# Redesigning a minibinder for a MepB family protein

The target is a MepB family protein from Bacillales: MKTKVWLTQLFPQLKNLTVEHQNLAYEGCVFTVDGNNYRSRLAKRTPTKAGYFTAFWQKDATGKNQPFAEGDIQYLLIFTEEGDYFCFPKEALHALAIVTTATHQGKMAMRFYAPHEQGLNKTATTTQRKQAPYYKKRR

The starting design is a 72-residue minibinder: NVKETLEKSQFLMMPDGDSDDVLAEFVVSVGINFVYMELIEEDGEYKVIPGPSDLSPDVLRAYAAKAIEIYQ

Computed backbone of the complex, before any changes:
């Protein structure tokens, strides 16, 4: 799991790193950094669409996939396959409708576009622009 | 078997993907496994392009058929 190596390099102080098996193919992990709850994923290239794709869901009591809710995540880290990443704090998770709140249902999967991606259509360009403030180079 | 696997599978069609050459995106989960799939139209017919997986070809064909059914 290559993102585990990247996580320990970014956060030498991380604690309680565990695998989220319901999202194993996207290297799902949960951990804490300085008392804050983090969840991480690896977003992957897809056969024909531009950008990167990942999934992030939980299971309800009946085994059904559900979005994460407000309060389940303080920070969401999304790595690209090259090791750069997005870090979405709680307010971004709300603003991008990633987590379920009283006013909207969250997402279970999402596309990501690094700021240097080119040749995007209008919708993808808008998404790229909204995500750009949260993008970080690993180096 | 394929029928049992399909029955246990949860399909997610992406609510608002890009409207490029890909008509819809799916992620299908079964247990701890899942596969990403792109739905395209080629020569007037629907075609499904799966991402990498270790699922059998028969399962992937059943997923493709169901994805087309959901999209329509």

The binder meets the target mainly through its strands and loops. The site includes a nonpolar patch around the target's Phe53, Trp57 and Met108, the positively charged Lys49 and Arg111, and a loop carrying Pro47 and Thr48. Every structure and binding outcome here is a computer prediction, with no assay behind it.

Each candidate is built from the incumbent, the best design so far, and compared with it.

## I49K

Problem: The binder's Ile49, in its fourth strand, rests against the target's Pro47. What does I49K do?

Solution: The candidate is expected to be a weaker binder. The lysine still reaches Pro47, but the binder's Gln10 and Asp18 lose contacts elsewhere. A charged, flexible side chain is probably a poorer partner for the proline ring than isoleucine.

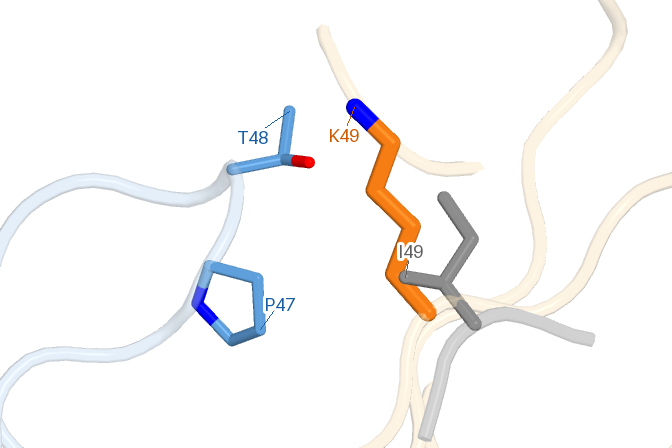
I49K beside the target's Pro47 and Thr48, with the old side chain in gray, the new one in orange and target residues in blue. Throughout, dashed lines are the polar contacts of just the one model drawn; the text goes by what most predictions agree on, which may be fewer bonds.

## E25A

Problem: In the binder's second strand, Glu25 lies along the target's Lys49 and forms a salt bridge with its Arg111. How does E25A fare?

Solution: Weaker binding is predicted. Alanine only grazes Arg111 and no longer reaches Lys49, which likely leaves both positive charges short of a partner.

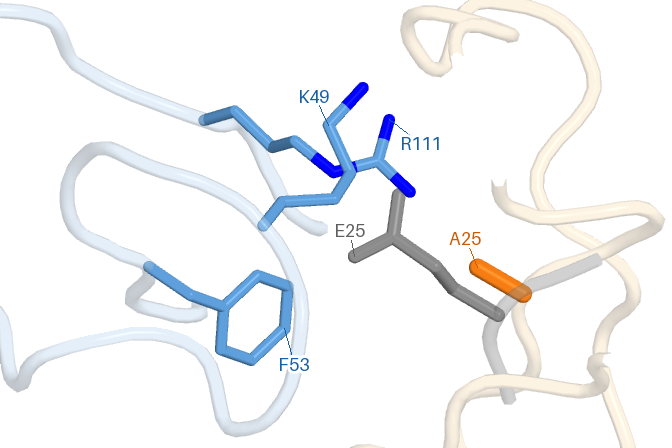
E25A with the target's Lys49, Phe53 and Arg111.

## D20G, E25K and E38F

Problem: The binder's Asp20, in a loop, hydrogen-bonds to the target's Asn121, and Glu25 pairs with the target's Arg111. Glu38, in the binder's third strand, touches the target's Pro47 and hydrogen-bonds to its Thr48 and Lys49 backbone. What if D20G, E25K and E38F come together?

Solution: This is expected to be a far weaker binder, with no reliable placement on the target. The changes remove polar anchors and bring a positive charge toward Arg111, but their separate effects are unknown.

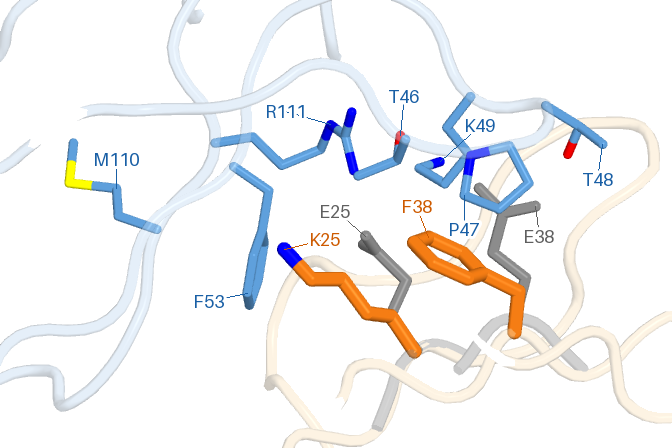
E38F and E25K laid onto the earlier design's pose, near the target's Pro47, Thr48, Lys49 and Arg111.

## F34L

Problem: Phe34, in the binder's third strand, nestles against the target's Asn23, Ala25, Tyr26 and Trp57. What follows from F34L?

Solution: Predicted binding is much weaker, and the binding pose becomes uncertain. Branched leucine may fit this spot poorly, but there are no dependable contacts to confirm that.

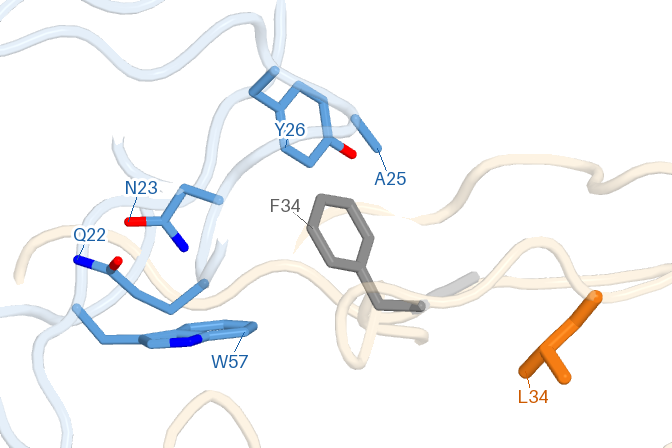
F34L laid onto the earlier design's pose, among the target's Asn23, Ala25, Tyr26 and Trp57.

## G17K

Problem: Gly17 sits in a binder loop and makes no lasting contact with the target. What is the effect of G17K?

Solution: We should expect a weaker binder. The lysine brushes the target's Lys49, while the binder's Asp18 loses touch with the target's Asn121 and the binder's Gln10 loses some packing. Repulsion between the lysines may unsettle the loop.

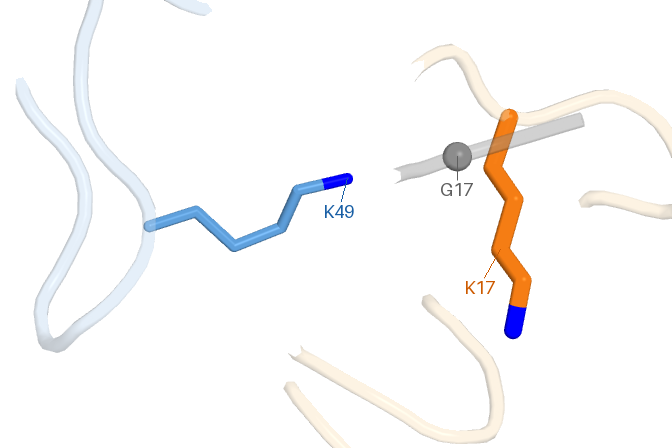
G17K near the target's Lys49.

## E25Y

Problem: The binder's Glu25 touches the target's Lys49 and pairs with its Arg111. How does an aromatic ring, E25Y, compare?

Solution: The candidate is expected to bind far more weakly, and no convincing pose emerges. Tyrosine cannot form the salt bridge, and its bulk may crowd the site too.

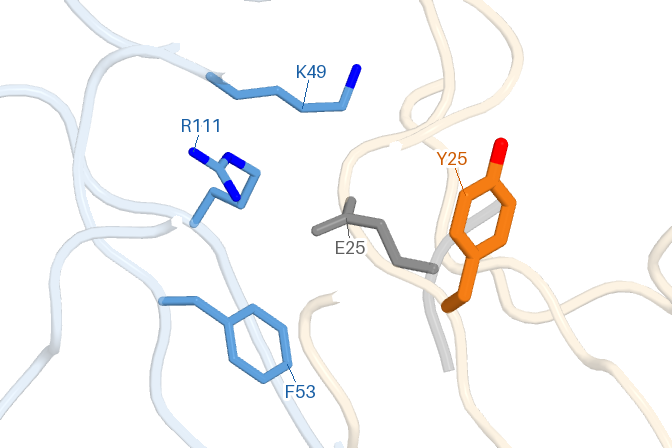
E25Y with the target's Lys49, Phe53 and Arg111.

## I32N

Problem: Ile32, in a binder loop, only skims the target's His21 and Leu24. What happens with I32N?

Solution: A stronger binder is expected, and I32N enters the incumbent. The backbone of Asn32 now hydrogen-bonds to the backbone of the target's Asn23. Farther away, the binder's Gly17 gains a backbone hydrogen bond to the target's Asn121. Asparagine is comfortable in turns and may let its loop settle against the target.

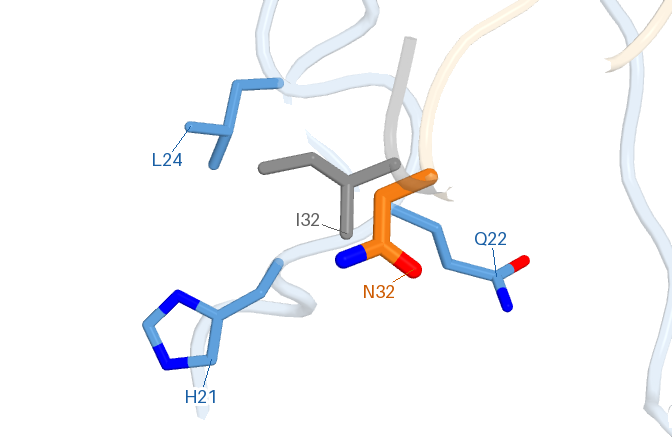
I32N near the target's His21, Gln22 and Leu24.

## L12Q

Problem: Leu12, in the binder's first strand, leans on the target's Met108. What does L12Q do here?

Solution: Binding is expected to weaken. Glutamine hardly meets Met108, and the binder's nearby Gln10 stops packing against the target's Asn65. The greasy methionine seems to prefer a nonpolar neighbour.

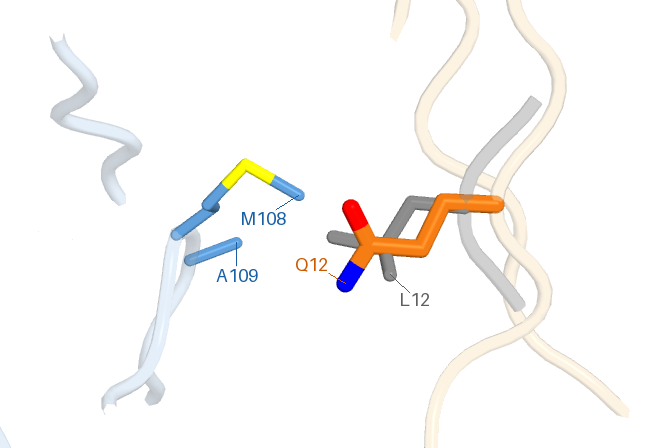
L12Q beside the target's Met108 and Ala109.

## D16S

Problem: The binder's Asp16, in a loop, forms a salt bridge with the target's Lys49. How does D16S turn out?

Solution: This candidate is expected to be a stronger binder and becomes the incumbent, carrying I32N and D16S. Serine holds Lys49 with a hydrogen bond instead, which alone does not explain the gain. The binder's Asp18 and Glu25 can also pair with that lysine, so dropping one acid may ease a crowd of negative charges.

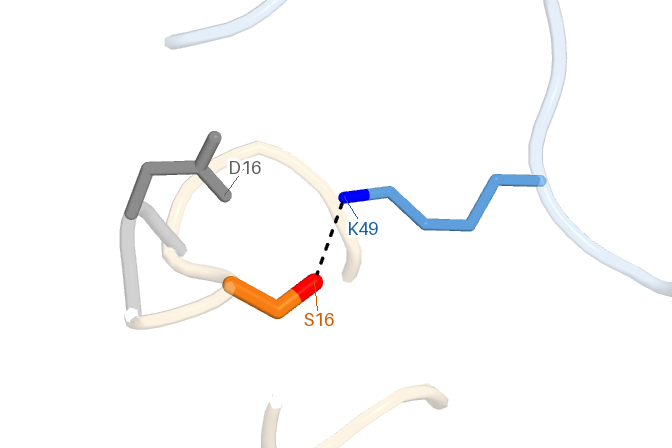
D16S with the target's Lys49.

## R61E

Problem: Arg61, in the binder's second helix, has no regular partner on the target. Does the charge reversal R61E matter?

Solution: Expected binding is about the same, so the incumbent stays. Glutamate makes no lasting contact either, and is probably too distant for its charge to count.

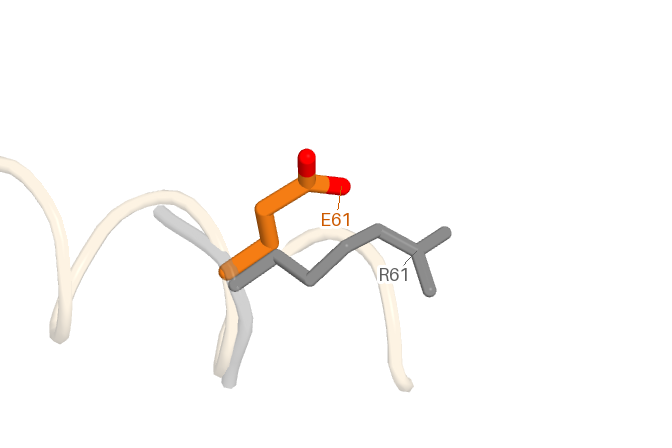
R61E, with no target residue close enough to be drawn.

## G17E

Problem: The binder's Gly17 now hydrogen-bonds through its backbone to the target's Asn121. What comes of G17E?

Solution: The candidate is expected to bind about as well as the incumbent and is not kept. The backbone bond survives. Unlike lysine, glutamate would not repel the target's Lys49, which may be why it is tolerated.

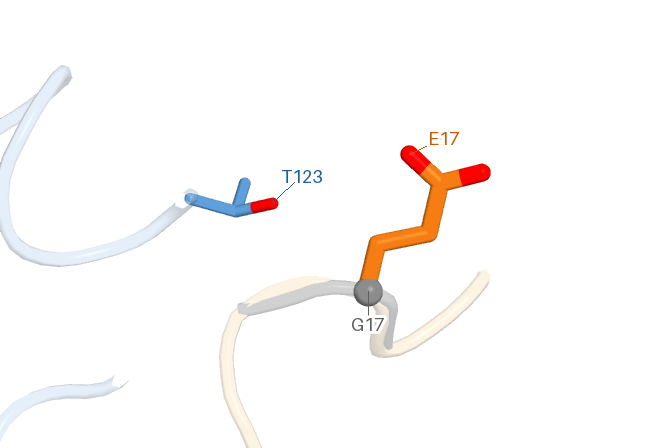
G17E near the target's Thr123.

## D54K

Problem: Asp54 lies in a binder loop without a consistent target contact. What does D54K bring?

Solution: Predicted binding is essentially unchanged, and the incumbent stands. The lysine finds no partner on the target either.

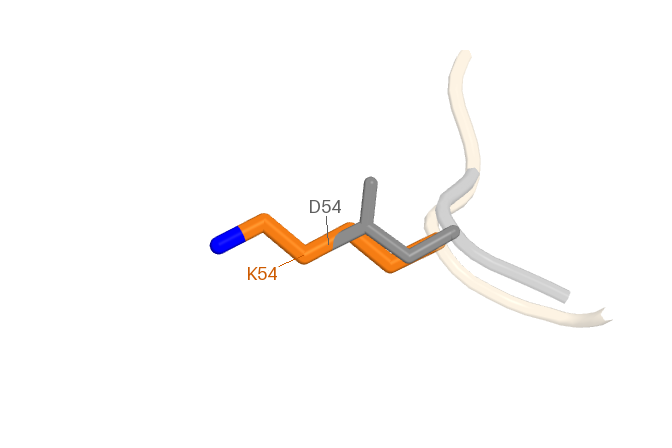
D54K, with no target residue near enough to show.

## I49E

Problem: The binder's Ile49 still sits against the target's Pro47. How does a negative charge, I49E, do?

Solution: It makes for a weaker binder in the prediction. Glutamate fails to hold the Pro47 contact. With both charges faring worse than isoleucine, nonpolar packing looks like this position's job.

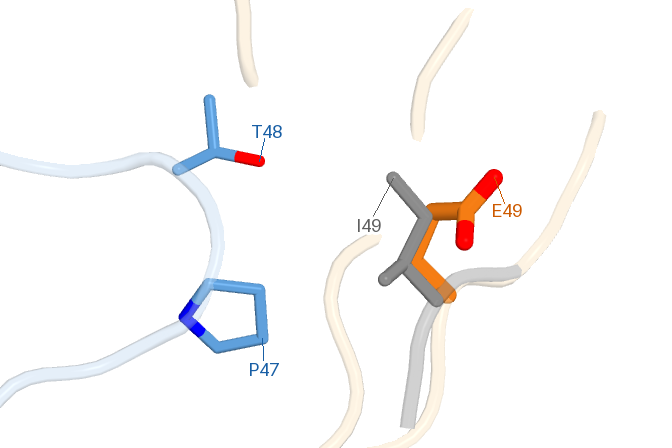
I49E beside the target's Pro47 and Thr48.

## S16M, F34Y and E38S

Problem: The binder's Ser16 hydrogen-bonds to the target's Lys49. Phe34 of the binder touches the target's Asn23, Tyr26, Phe53, Ala55 and Trp57, and Glu38 grips the target's loop from Pro47 to Lys49. What is the result of combining S16M, F34Y and E38S?

Solution: The combination is expected to be a weaker binder. Met16 lets go of Lys49, and Ser38 keeps only a hydrogen bond to Thr48. Tyr34 hydrogen-bonds to the target's Gln22 backbone, Asn23 and Trp57, but the binder's Asn32 loses its backbone bond. The losses may outweigh the new bonds, though no single change can be blamed.

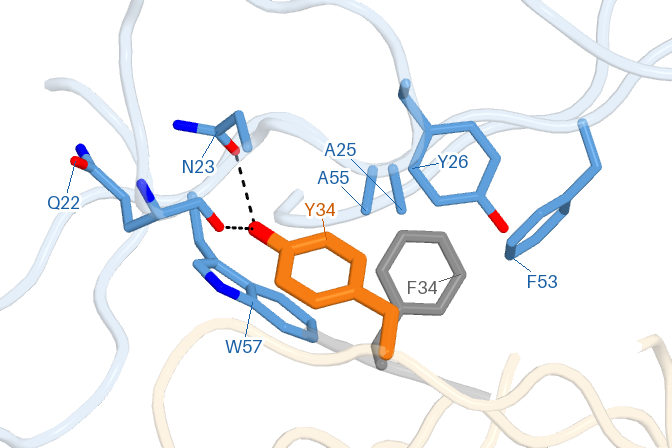
F34Y among the target's Gln22, Asn23, Tyr26, Ala55 and Trp57.

## E25L

Problem: The binder's Glu25 now forms salt bridges with both Lys49 and Arg111 of the target. What about E25L, similar in size but nonpolar?

Solution: A much weaker binder is expected, with no trustworthy pose. Taken with alanine and tyrosine, this suggests that the position needs its negative charge, and that uncharged bulk is worse than a gap.

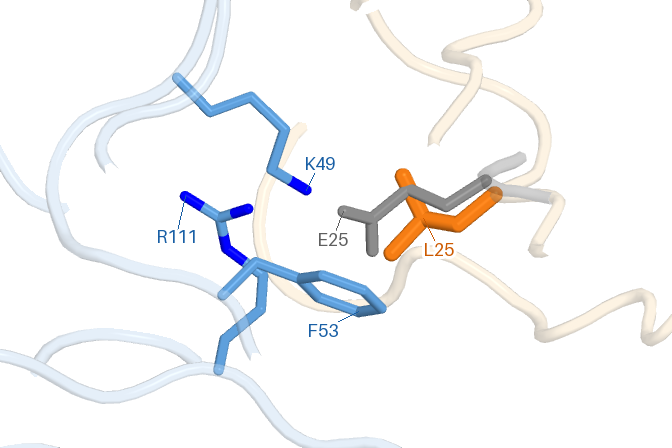
E25L with the target's Lys49, Phe53 and Arg111.

## D18E

Problem: Asp18, in a binder loop, forms a salt bridge with the target's Lys49, hydrogen-bonds to its Tyr113 and touches its Thr123 and Ala124. How does D18E compare?

Solution: The candidate is expected to bind more weakly. Glutamate keeps the Tyr113, Thr123 and Ala124 contacts and adds a hydrogen bond to the target's Thr127, but the salt bridge is gone. The extra carbon apparently carries the charge away from Lys49.

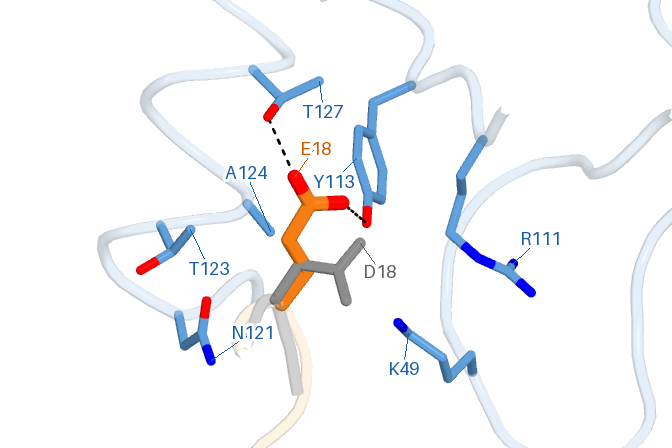
D18E with the target's Lys49, Tyr113, Thr123, Ala124 and Thr127.

## G17E, F34S and M37L

Problem: The backbone of the binder's Gly17 bonds to the target's Asn121, and the binder's Phe34 fills the space by the target's Asn23, Tyr26 and Trp57. Met37, in the binder's third strand, has no stable target contact. What do G17E, F34S and M37L do together?

Solution: The result is expected to be a stronger binder, and all three changes join the incumbent. Glu17 keeps the backbone bond, Ser34 only just reaches the target's Ala25, Tyr26 and Trp57, and Leu37 stays clear of the target. The binder's Asn32 trades its bond to Asn23 for packing against the target's His21.

These contacts do not account for the gain. G17E alone made little difference, and neither of the other changes is tested alone. Still, an aromatic ring at binder position 34 is evidently not essential, despite the leucine result.

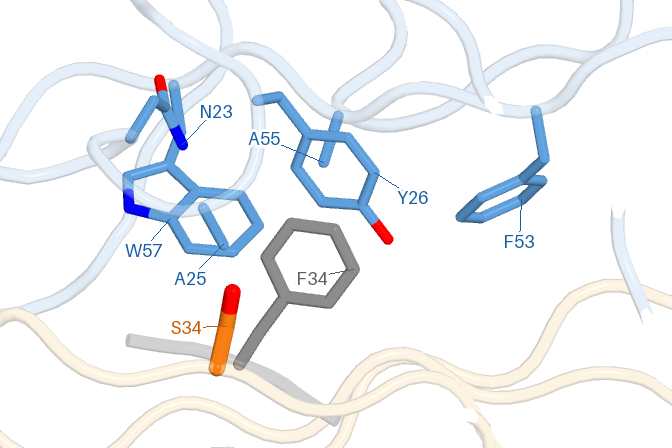
F34S among the target's Asn23, Ala25, Tyr26 and Trp57.

## N32H

Problem: The binder's Asn32 now lies against the target's His21. What does N32H do?

Solution: Predicted binding holds about level, so the incumbent keeps asparagine. Histidine makes the same contact, suggesting that either polar side chain serves.

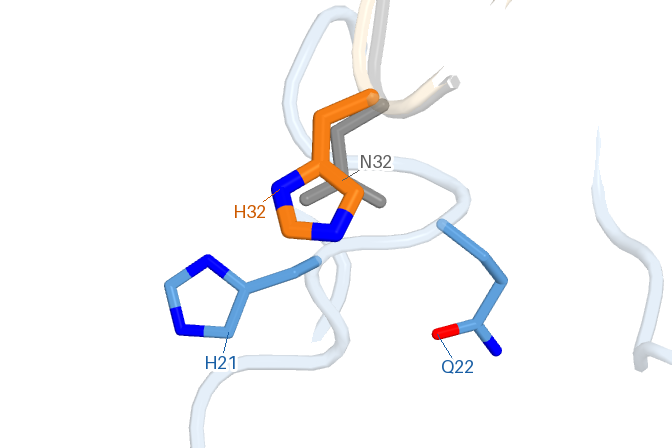
N32H beside the target's His21 and Gln22.

## The final design

The best design overall carries D16S, G17E, I32N, F34S and M37L: NVKETLEKSQFLMMPSEDSDDVLAEFVVSVGNNSVYLELIEEDGEYKVIPGPSDLSPDVLRAYAAKAIEIYQ

It is expected to be a far stronger binder than the starting design, and its interface is predicted with confidence.

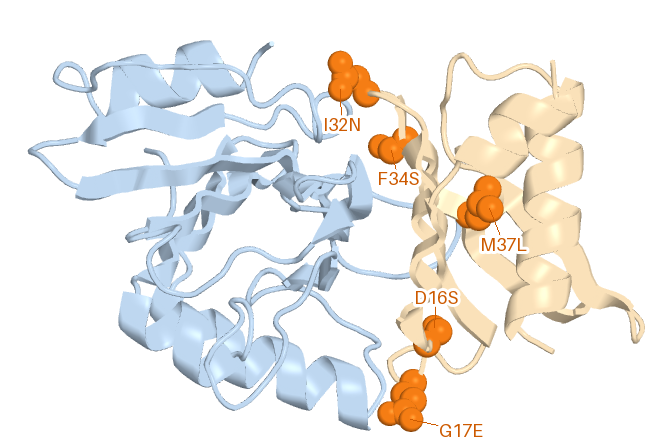
The final complex, with the target in pale blue, the binder in pale orange and side chains that differ from the start as orange spheres.

## What this target wants

Above all, the predictions favor well-placed acids facing the target's Lys49 and Arg111: glutamate at binder position 25 and the shorter aspartate at 18. Nearby, serine does better than aspartate at binder position 16, and 17 accepts glycine or glutamate.

They also favor nonpolar side chains at binder positions 12 and 49, with leucine on the target's Met108 and isoleucine on its Pro47. Binder position 32 suits polar asparagine or histidine. Position 34 is unresolved, with serine doing well alongside other changes. Charge reversals at binder positions 54 and 61, away from the interface, make little difference.

The binder's Met14, Val27 and Tyr36 cover the target's Phe53, and its Gln10, Asp20, Ser29 and Glu38 supply hydrogen bonds. None is changed on its own, so the case for keeping them rests on their modelled contacts.

The predictions argue against removing the binder's acid at 25, especially for a bulky residue, and against lengthening the one at 18. They also disfavor lysine at 17, glutamine at 12, leucine at 34 and either charge at 49.